# Side-chain replacements in a minibinder against BolA-like protein 3

The surface of BolA-like protein 3 covered by the binder combined a helical face, rich in glutamine, with neighbouring loops and the edge of a β-strand. The binder was a 70-residue miniprotein that met this surface largely through its own strands.

Target sequence: MFASQTEGELKVTQVLKEKFPRATAIKVTDISGGCGAMYEIKIESEEFKEKRTVQQHQMVNQALKEEIKGMHGLRIFTSVPKH

Starting binder sequence: PEEDYDIIIAIDPDTPYLLIMIIKNGKSLGALVRRAKLEDVLEKLKDYDYKREELEIEGVTNTVYYFKRR

This is the structural model for those sequences.
């Protein structure tokens, strides 16, 4: 069950799970070679239904408001579950 | 909707970052940059047509710019 990752990836994943309890998929990847400087986030969640993509992305940013302070960059992909 | 635009910039006053969304072929990628870079980003997009709105996102009013290449 544990999707082994860096400490930073695990922390960000946990925050997203807490903030998006209806998420159906969350994948956080440190794209800076494990340094915690840049992450790519792919998140699929029911909470994104009926929202514009810009709203979906800002919901993620707001959820990660504190974690982003330690990052150099963040790349975000959001989706709405099909069913 | 959003797919009619090439770039969207959203500004949340409660964070030190801009969201820059790049839209291509109906897909979007969000990237964060420091808010201090706003003037530089707008200069690079000065030749785009754009619209501006205020949008409530999770109780916080964002300023959102929608850019379209001519």
């Amino acid at each position: 069950m544990f999707a082994s990752q860096t400490e930073g990836e695990l922390k960000v994943t946990q925050v997203l799970k807490e903030k998006f309890p209806r998420a159906t998929a969350i994948k956080v990847t440190d794209i800076s070679g494990g340094c915690g400087a840049m992450y790519e986030i792919k998140i699929e969640s029911e909470e994104f239904k009926e929202k514009r993509t810009v709203q979906q992305h800002q919901m993620v940013n707001q959820a990660l408001k504190e974690e982003i302070k330690g990052m150099h960059g963040l790349r975000i992909f959001t989706s709405v579950p099909k069913h | 909707p959003e797919e009619d635009y090439d770039i969207i910039i959203a500004i949340d006053p409660d964070t030190p970052y801009l969201l820059i969304m790049i839209i291509k072929n109906g897909k979007s990628l969000g990237a964060l940059v420091r808010r201090a870079k706003l003037e530089d980003v707008l200069e690079k997009l000065k030749d785009y047509d754009y619209k501006r709105e205020e949008l409530e996102i999770e109780g916080v009013t964002n300023t959102v710019y929608y850019f379209k290449r001519r």

On the target, Arg52 led into the helical stretch from Thr53 to Gln62, while Ile68 and Met71 lay on the way to the strand from Gly73 to Phe77. All structures and binding outcomes described here were computed from models, not measured. Each variant was made from the best design up to that point, called the incumbent, and compared with it. Replacements always refer to the binder.

## 1. Position 57

Valine in place of Ile57 was predicted to strengthen binding, and this variant became the incumbent. Isoleucine, on the binder's fourth strand, had rested against target Gln55 and Gln58, with a backbone hydrogen bond to Gln62. Valine kept these contacts and also packed against target Met59 and Gln62, while binder Glu56 gained a backbone hydrogen bond to target Gln55. Being shorter by one carbon, valine may have let the strand settle more closely on the helix.

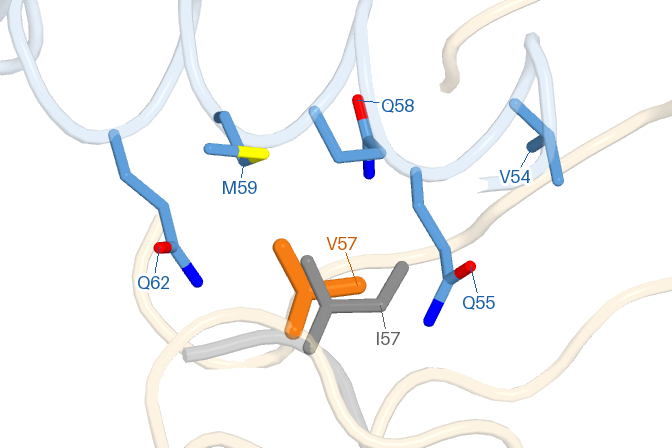
Valine in place of Ile57 near target Gln55, Gln58, Met59 and Gln62, with the old side chain gray, the new one orange and target residues blue. These views use one predicted model apiece and draw its polar contacts as dashes; the text goes by what most predictions agree on, which may be fewer bonds.

## 2. Positions 2, 11 and 58

Glutamine in place of Glu2, valine in place of Ile11 and tyrosine in place of Glu58 gave a much poorer predicted binder, which was discarded. Glu2 had hydrogen-bonded to the backbone of target Thr53 and Val54, where a negative charge would suit the start of a helix. Neutral glutamine made no lasting contact. Position 11 stayed peripheral, and Tyr58 added packing against target Gln62. The lost helix cap was a plausible cause, though it was not tested alone.

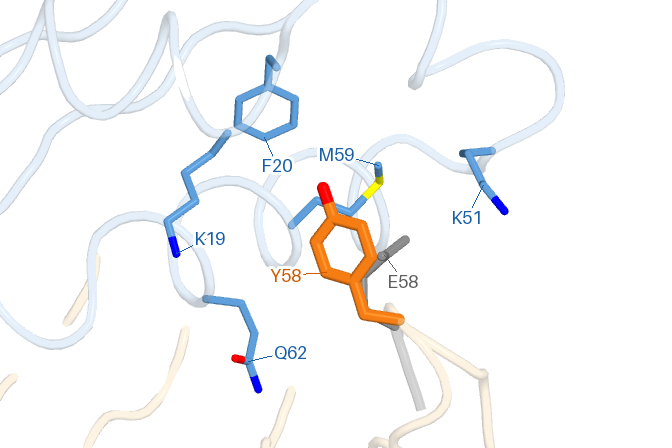
Tyrosine in place of Glu58, with target Lys51, Met59 and Gln62.

## 3. Positions 12, 29 and 30

With histidine in place of Asp12, threonine in place of Leu29 and glutamate in place of Gly30, predicted affinity fell, and the incumbent stood. His12 and Glu30 formed hydrogen bonds to target Gln62 and His57, respectively, but threonine lost the leucine's packing against target Arg75 and Phe77. The backbone partner of position 30 moved from target Ile76 to Leu74, and binder Lys27 approached the similarly charged target Arg75. The new polar contacts apparently did not repay this rearrangement.

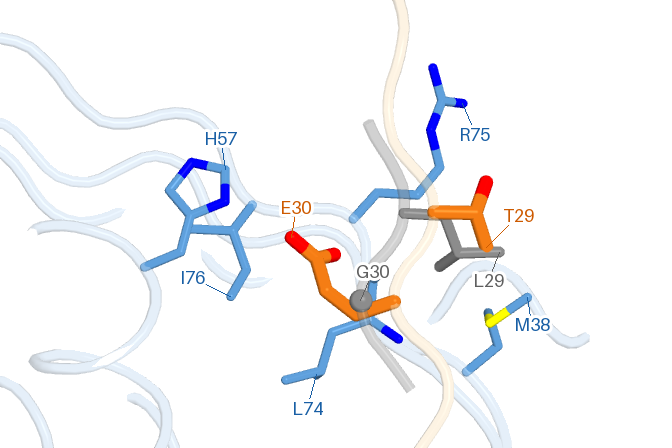
Glutamate in place of Gly30 and threonine in place of Leu29, with the old binder overlaid on the new pose near target His57, Leu74, Arg75 and Ile76.

## 4. Position 56

Methionine in place of Glu56 left predicted binding essentially unchanged and was not adopted. Both residues reached target Gln55 through a backbone hydrogen bond, suggesting that the charge here was dispensable.

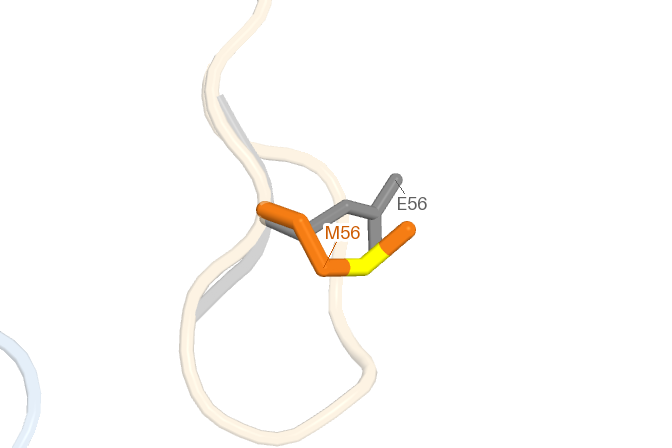
Methionine in place of Glu56, with no target residue near enough to draw.

## 5. Positions 12, 28 and 31

Glutamate in place of Asp12, glycine in place of Ser28 and leucine in place of Ala31 produced a better predicted binder, which took over as incumbent. Aspartate had only grazed target Gln62 in the previous incumbent, whereas the longer glutamate packed against it and formed a hydrogen bond. Leu31 added packing against target Arg75, and position 28 remained marginal. Binder Arg34 also bonded to the backbone of target Met71. Greater reach may have helped, but the credit could not be divided among the replacements.

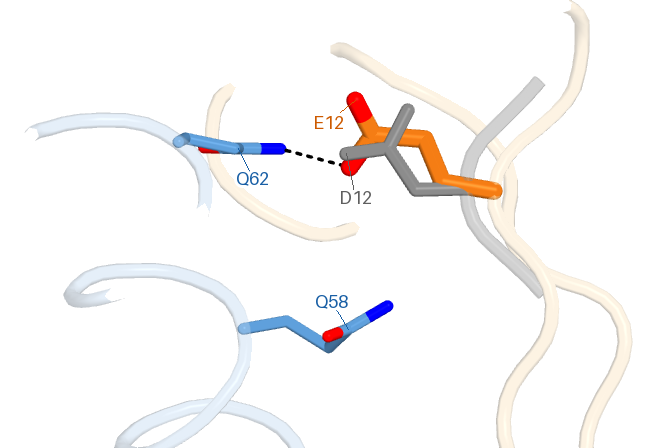
Glutamate in place of Asp12, beside target Gln58 and Gln62.

## 6. Position 56

Serine in place of Glu56 was predicted to weaken binding greatly, so glutamate stayed. The backbone bond to target Gln55 survived, but binder Glu12 lost its hold on target Gln62, and binder Ala10 left target Gln58. Since methionine had been tolerated, a long side chain may have helped to position this strand. The local contacts did not explain the size of the loss.

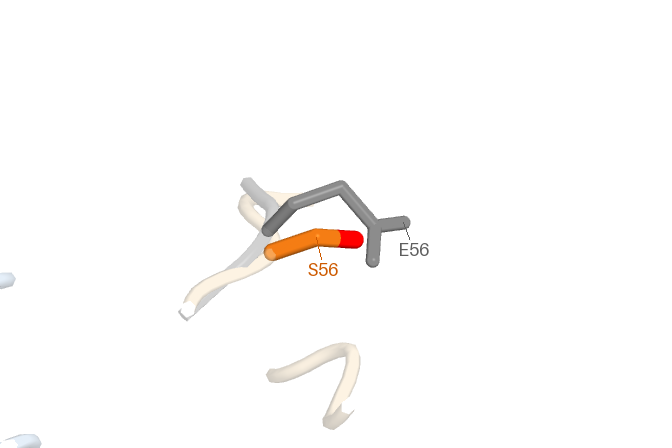
Serine in place of Glu56, with no target residue within drawing range.

## 7. Positions 19, 33 and 57

A variant with aspartate in place of Leu19, leucine in place of Val33 and isoleucine in place of Val57 was far inferior by the score and was set aside. Leu19, on the second strand, had packed against target His57 and Gln58; aspartate exchanged this for a hydrogen bond to Asn61. Ile57 lacked the valine's contacts with target Gln55, Met59 and Gln62, while Leu33 only skimmed the target. Placing a charge at a packed site was probably costly, although the earlier gain at position 57 was also reversed.

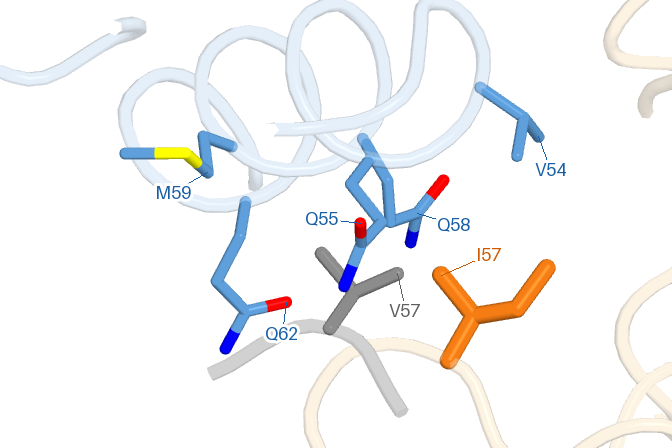
Isoleucine in place of Val57, among target Val54, Gln55, Gln58, Met59 and Gln62.

## 8. Positions 31 and 32

Predicted affinity rose with alanine in place of Leu31 and histidine in place of Leu32, and both were carried forward in a new incumbent. Leu32 had packed against target Asn61 and Ile68 and paired with the backbone of Leu74. Binder Val33 now filled that role, and His32 took over from Leu31 against target Arg75. Ala31 packed against target His57 and paired with the backbone of Ile76.

The binder's third strand thus appeared to have slipped by one residue. Because strand side chains point to alternating faces, this would put small, nonpolar residues toward the target helix and leave the polar histidine beside Arg75. Neither replacement was tested separately.

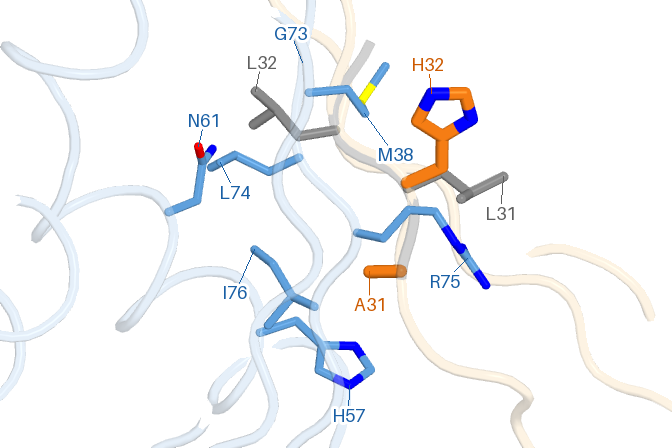
Alanine in place of Leu31 and histidine in place of Leu32, with target His57, Asn61, Leu74, Arg75 and Ile76.

## 9. Position 44

Arginine in place of Lys44 made no appreciable difference to predicted affinity, and lysine was retained. The replacement conserved the charge at a position in the binder's helix where neither residue engaged the target.

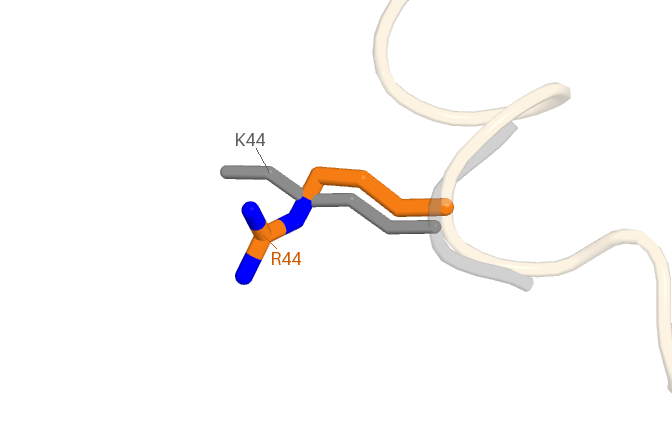
Arginine in place of Lys44, too far from the target for any of its residues to appear.

## 10. Positions 2, 35 and 55

Asparagine in place of Glu2, glutamine in place of Arg35 and methionine in place of Leu55 yielded what was expected to be a weaker binder, leaving the incumbent in place. Asparagine abandoned the glutamate's contacts with target Arg52, Thr53 and Val54. Gln35 lost the arginine's hydrogen bond to the backbone of target Met71, and Met55 packed against target Val54 instead of Arg52. Any of these changes could have contributed.

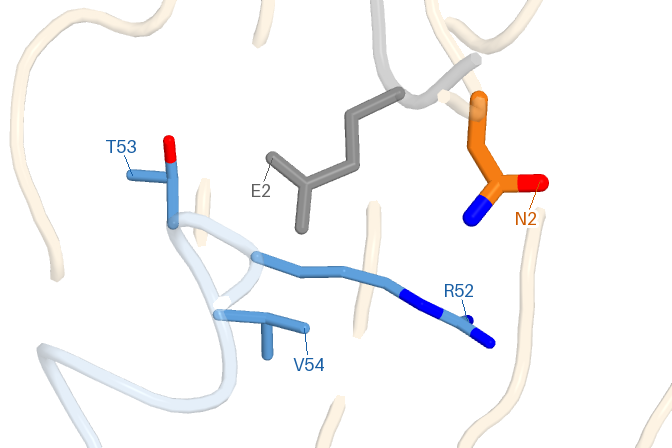
Asparagine in place of Glu2, near target Arg52, Thr53 and Val54.

## 11. Position 22

With proline in place of Ile22, the variant was about level with the incumbent by the score and was not kept. Neither residue made steady contact with the target. Proline usually disrupts strands, so this outcome gave little assurance about the stability of the fold.

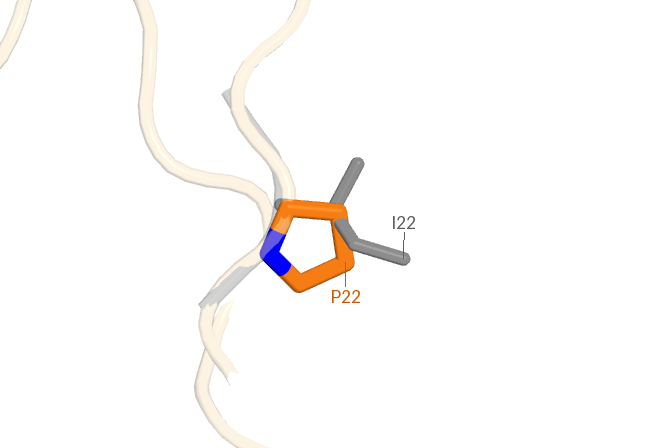
Proline in place of Ile22, with no target residue close enough to show.

## 12. Positions 33 and 57

Leucine in place of Val33 together with isoleucine in place of Val57 lowered predicted affinity sharply, and both valines stayed. Leu33 preserved the contacts with target Asn61, Ile68 and Leu74 and added packing on the last. Ile57 lost target Met59, and the bond from binder Glu56 to target Gln55 disappeared. This mirrored the first variant and suggested that extra bulk at position 57 was unfavourable, although a contribution from Leu33 could not be excluded.

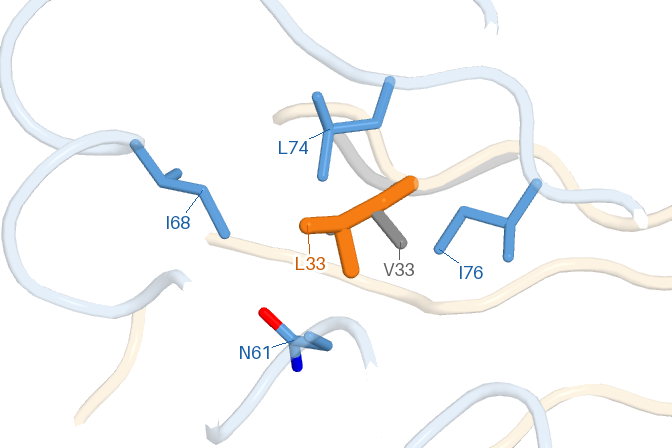
Leucine in place of Val33, beside target Asn61, Ile68, Leu74 and Ile76.

## 13. Positions 2, 35 and 60

The combination of asparagine in place of Glu2, tyrosine in place of Arg35 and threonine in place of Val60 was a poorer predicted binder and was dropped. Asn2 merely brushed target Thr53, again failing to cap the helix. Tyr35 traded the bond to target Met71 for one to the backbone of Ile68 and packing against His72, while binder Tyr17 lost its own bond to Ile68. The tyrosines may have competed for that backbone. Position 60 remained marginal.

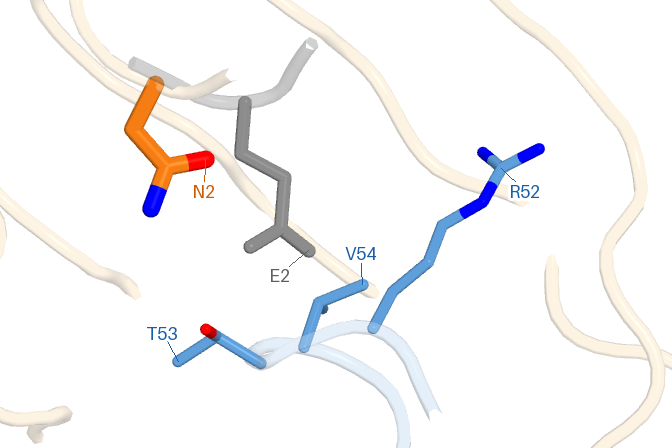
Asparagine in place of Glu2, shown with target Arg52, Thr53 and Val54.

## 14. Positions 19 and 58

Phenylalanine in place of Leu19 and methionine in place of Glu58 were together predicted to weaken binding severely, and the incumbent remained. Phenylalanine kept the packing against target His57 and Gln58 and extended to Val54. However, binder Ile8 lost target Val54, and binder Met21 lost target His57, suggesting that the ring crowded its neighbours. Met58 touched target Met59 as glutamate had, and its share of the loss was unknown.

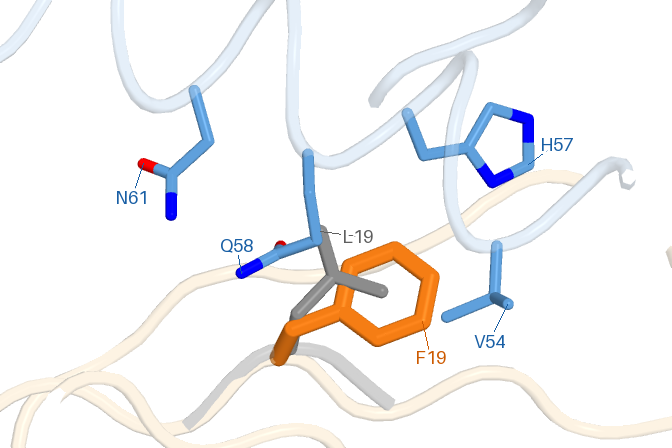
Phenylalanine in place of Leu19, with target Val54, His57, Gln58 and Asn61.

## 15. Position 60

Isoleucine in place of Val60 was expected to bind about as well as the incumbent and did not displace it. Both side chains, on the fifth strand, only grazed target Gln62, so the extra carbon presumably had little to pack against.

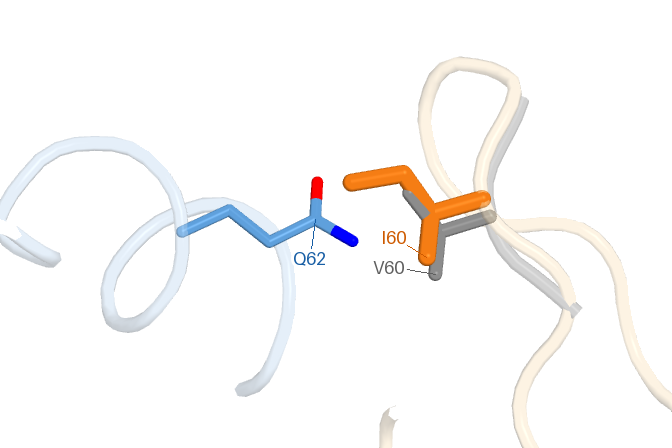
Isoleucine in place of Val60, near target Gln62.

## 16. Position 11

Predicted affinity held steady with valine in place of Ile11, and isoleucine was kept. Neither residue had a lasting target contact. This made the same replacement an unlikely cause of the loss in the second variant, although the incumbent had since changed.

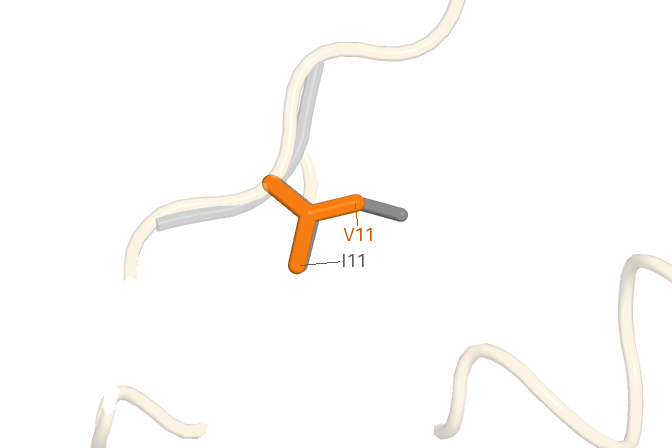
Valine in place of Ile11, with no target residue nearby to draw.

## 17. Positions 35, 53 and 56

Alanine in place of Arg35, asparagine in place of Glu53 and serine in place of Glu56 gave a far weaker predicted binder, which was rejected. Alanine could not reach the backbone of target Met71, and asparagine gave up the salt bridge to target Arg52. Binder Glu12 again lost target Gln62, as it had with Ser56 alone. Serine might therefore have accounted for much of the decline, leaving the cost of the other replacements uncertain.

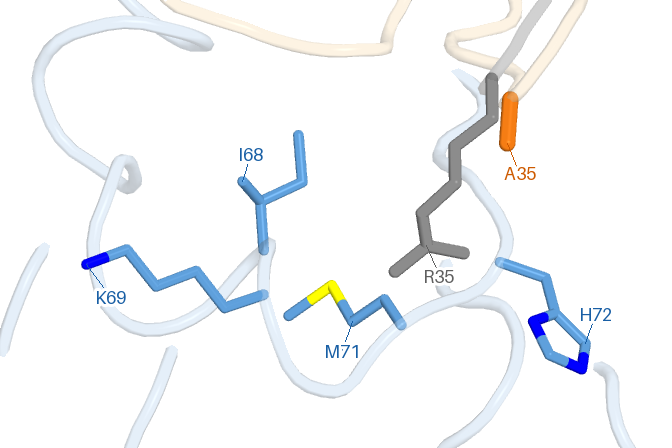
Alanine in place of Arg35, near target Ile68, Lys69, Met71 and His72.

## 18. Positions 2 and 55

The variant with proline in place of Glu2 and phenylalanine in place of Leu55 was inferior by the score and was not taken forward. Proline, which has no side-chain hydrogen-bond acceptor, lost the contacts at the start of the target helix. Phe55 left target Arg52 for Val54 and Gln58, while binder Glu56 and Glu12 lost their bonds to target Gln55 and Gln62, respectively. Both the missing cap and the bulkier ring may have mattered.

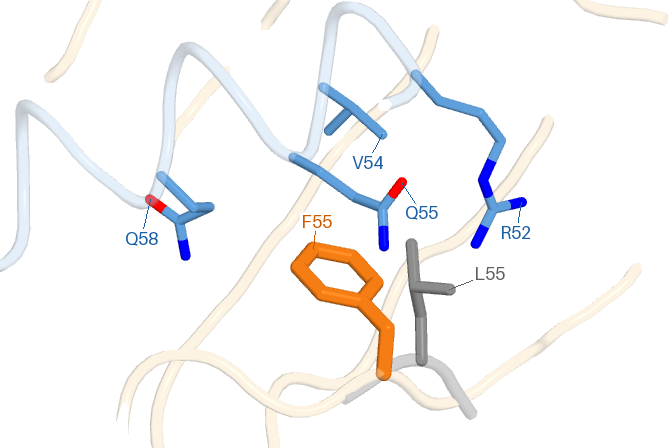
Phenylalanine in place of Leu55, with target Arg52, Val54, Gln55 and Gln58.

## The final design and the preferences of the target

The best design was the eighth variant, which differed from the start at Glu12, Gly28, His32 and Val57. It was a far better predicted binder than the starting design, and its interface was modelled with confidence.

Final binder sequence: PEEDYDIIIAIEPDTPYLLIMIIKNGKGLGAHVRRAKLEDVLEKLKDYDYKREELEVEGVTNTVYYFKRR

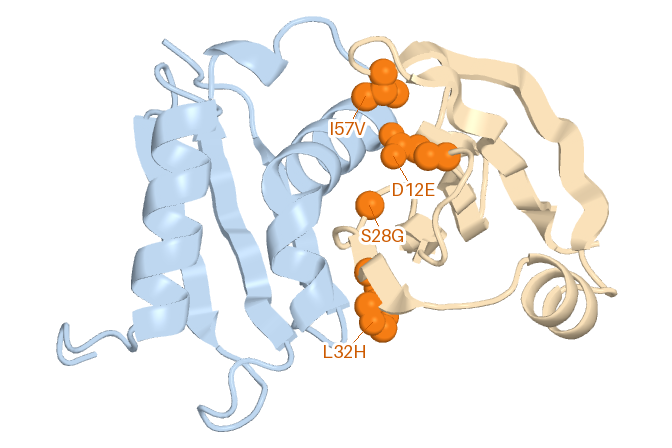
The final complex, with the target pale blue, the binder pale orange and side chains that differ from the start as orange spheres.

Along the target helix, the predictions favoured moderately sized nonpolar side chains on the binder: Ile8 against Val54, Leu19 and Met21 against His57, Leu55 against Arg52 and Gln55, and above all Val57 against Gln55, Gln58 and Met59. At the target's strand edge, they favoured binder Ala31 and Val33 pairing with the backbone of Ile76 and Leu74, with binder His32 beside Arg75.

Around this core, the favoured design used long polar side chains. Binder Glu2 capped the target helix, Glu53 formed a salt bridge with target Arg52, Glu12 reached target Gln62, and Tyr17 and Arg35 bonded to the backbone of target Ile68 and Met71. Binder positions 11, 22, 44 and 60 contributed little direct contact and tolerated the single replacements tried.

The predictions argued most directly against isoleucine at binder position 57 and serine at 56, where the longer glutamate and methionine both served. Less certainly, because these replacements came in groups, they argued against removing Glu2 or Arg35, placing a charge or a ring at 19, and changing Leu55 or enlarging Val33. Overall, they favoured a close fit that preserved backbone hydrogen bonds over added bulk.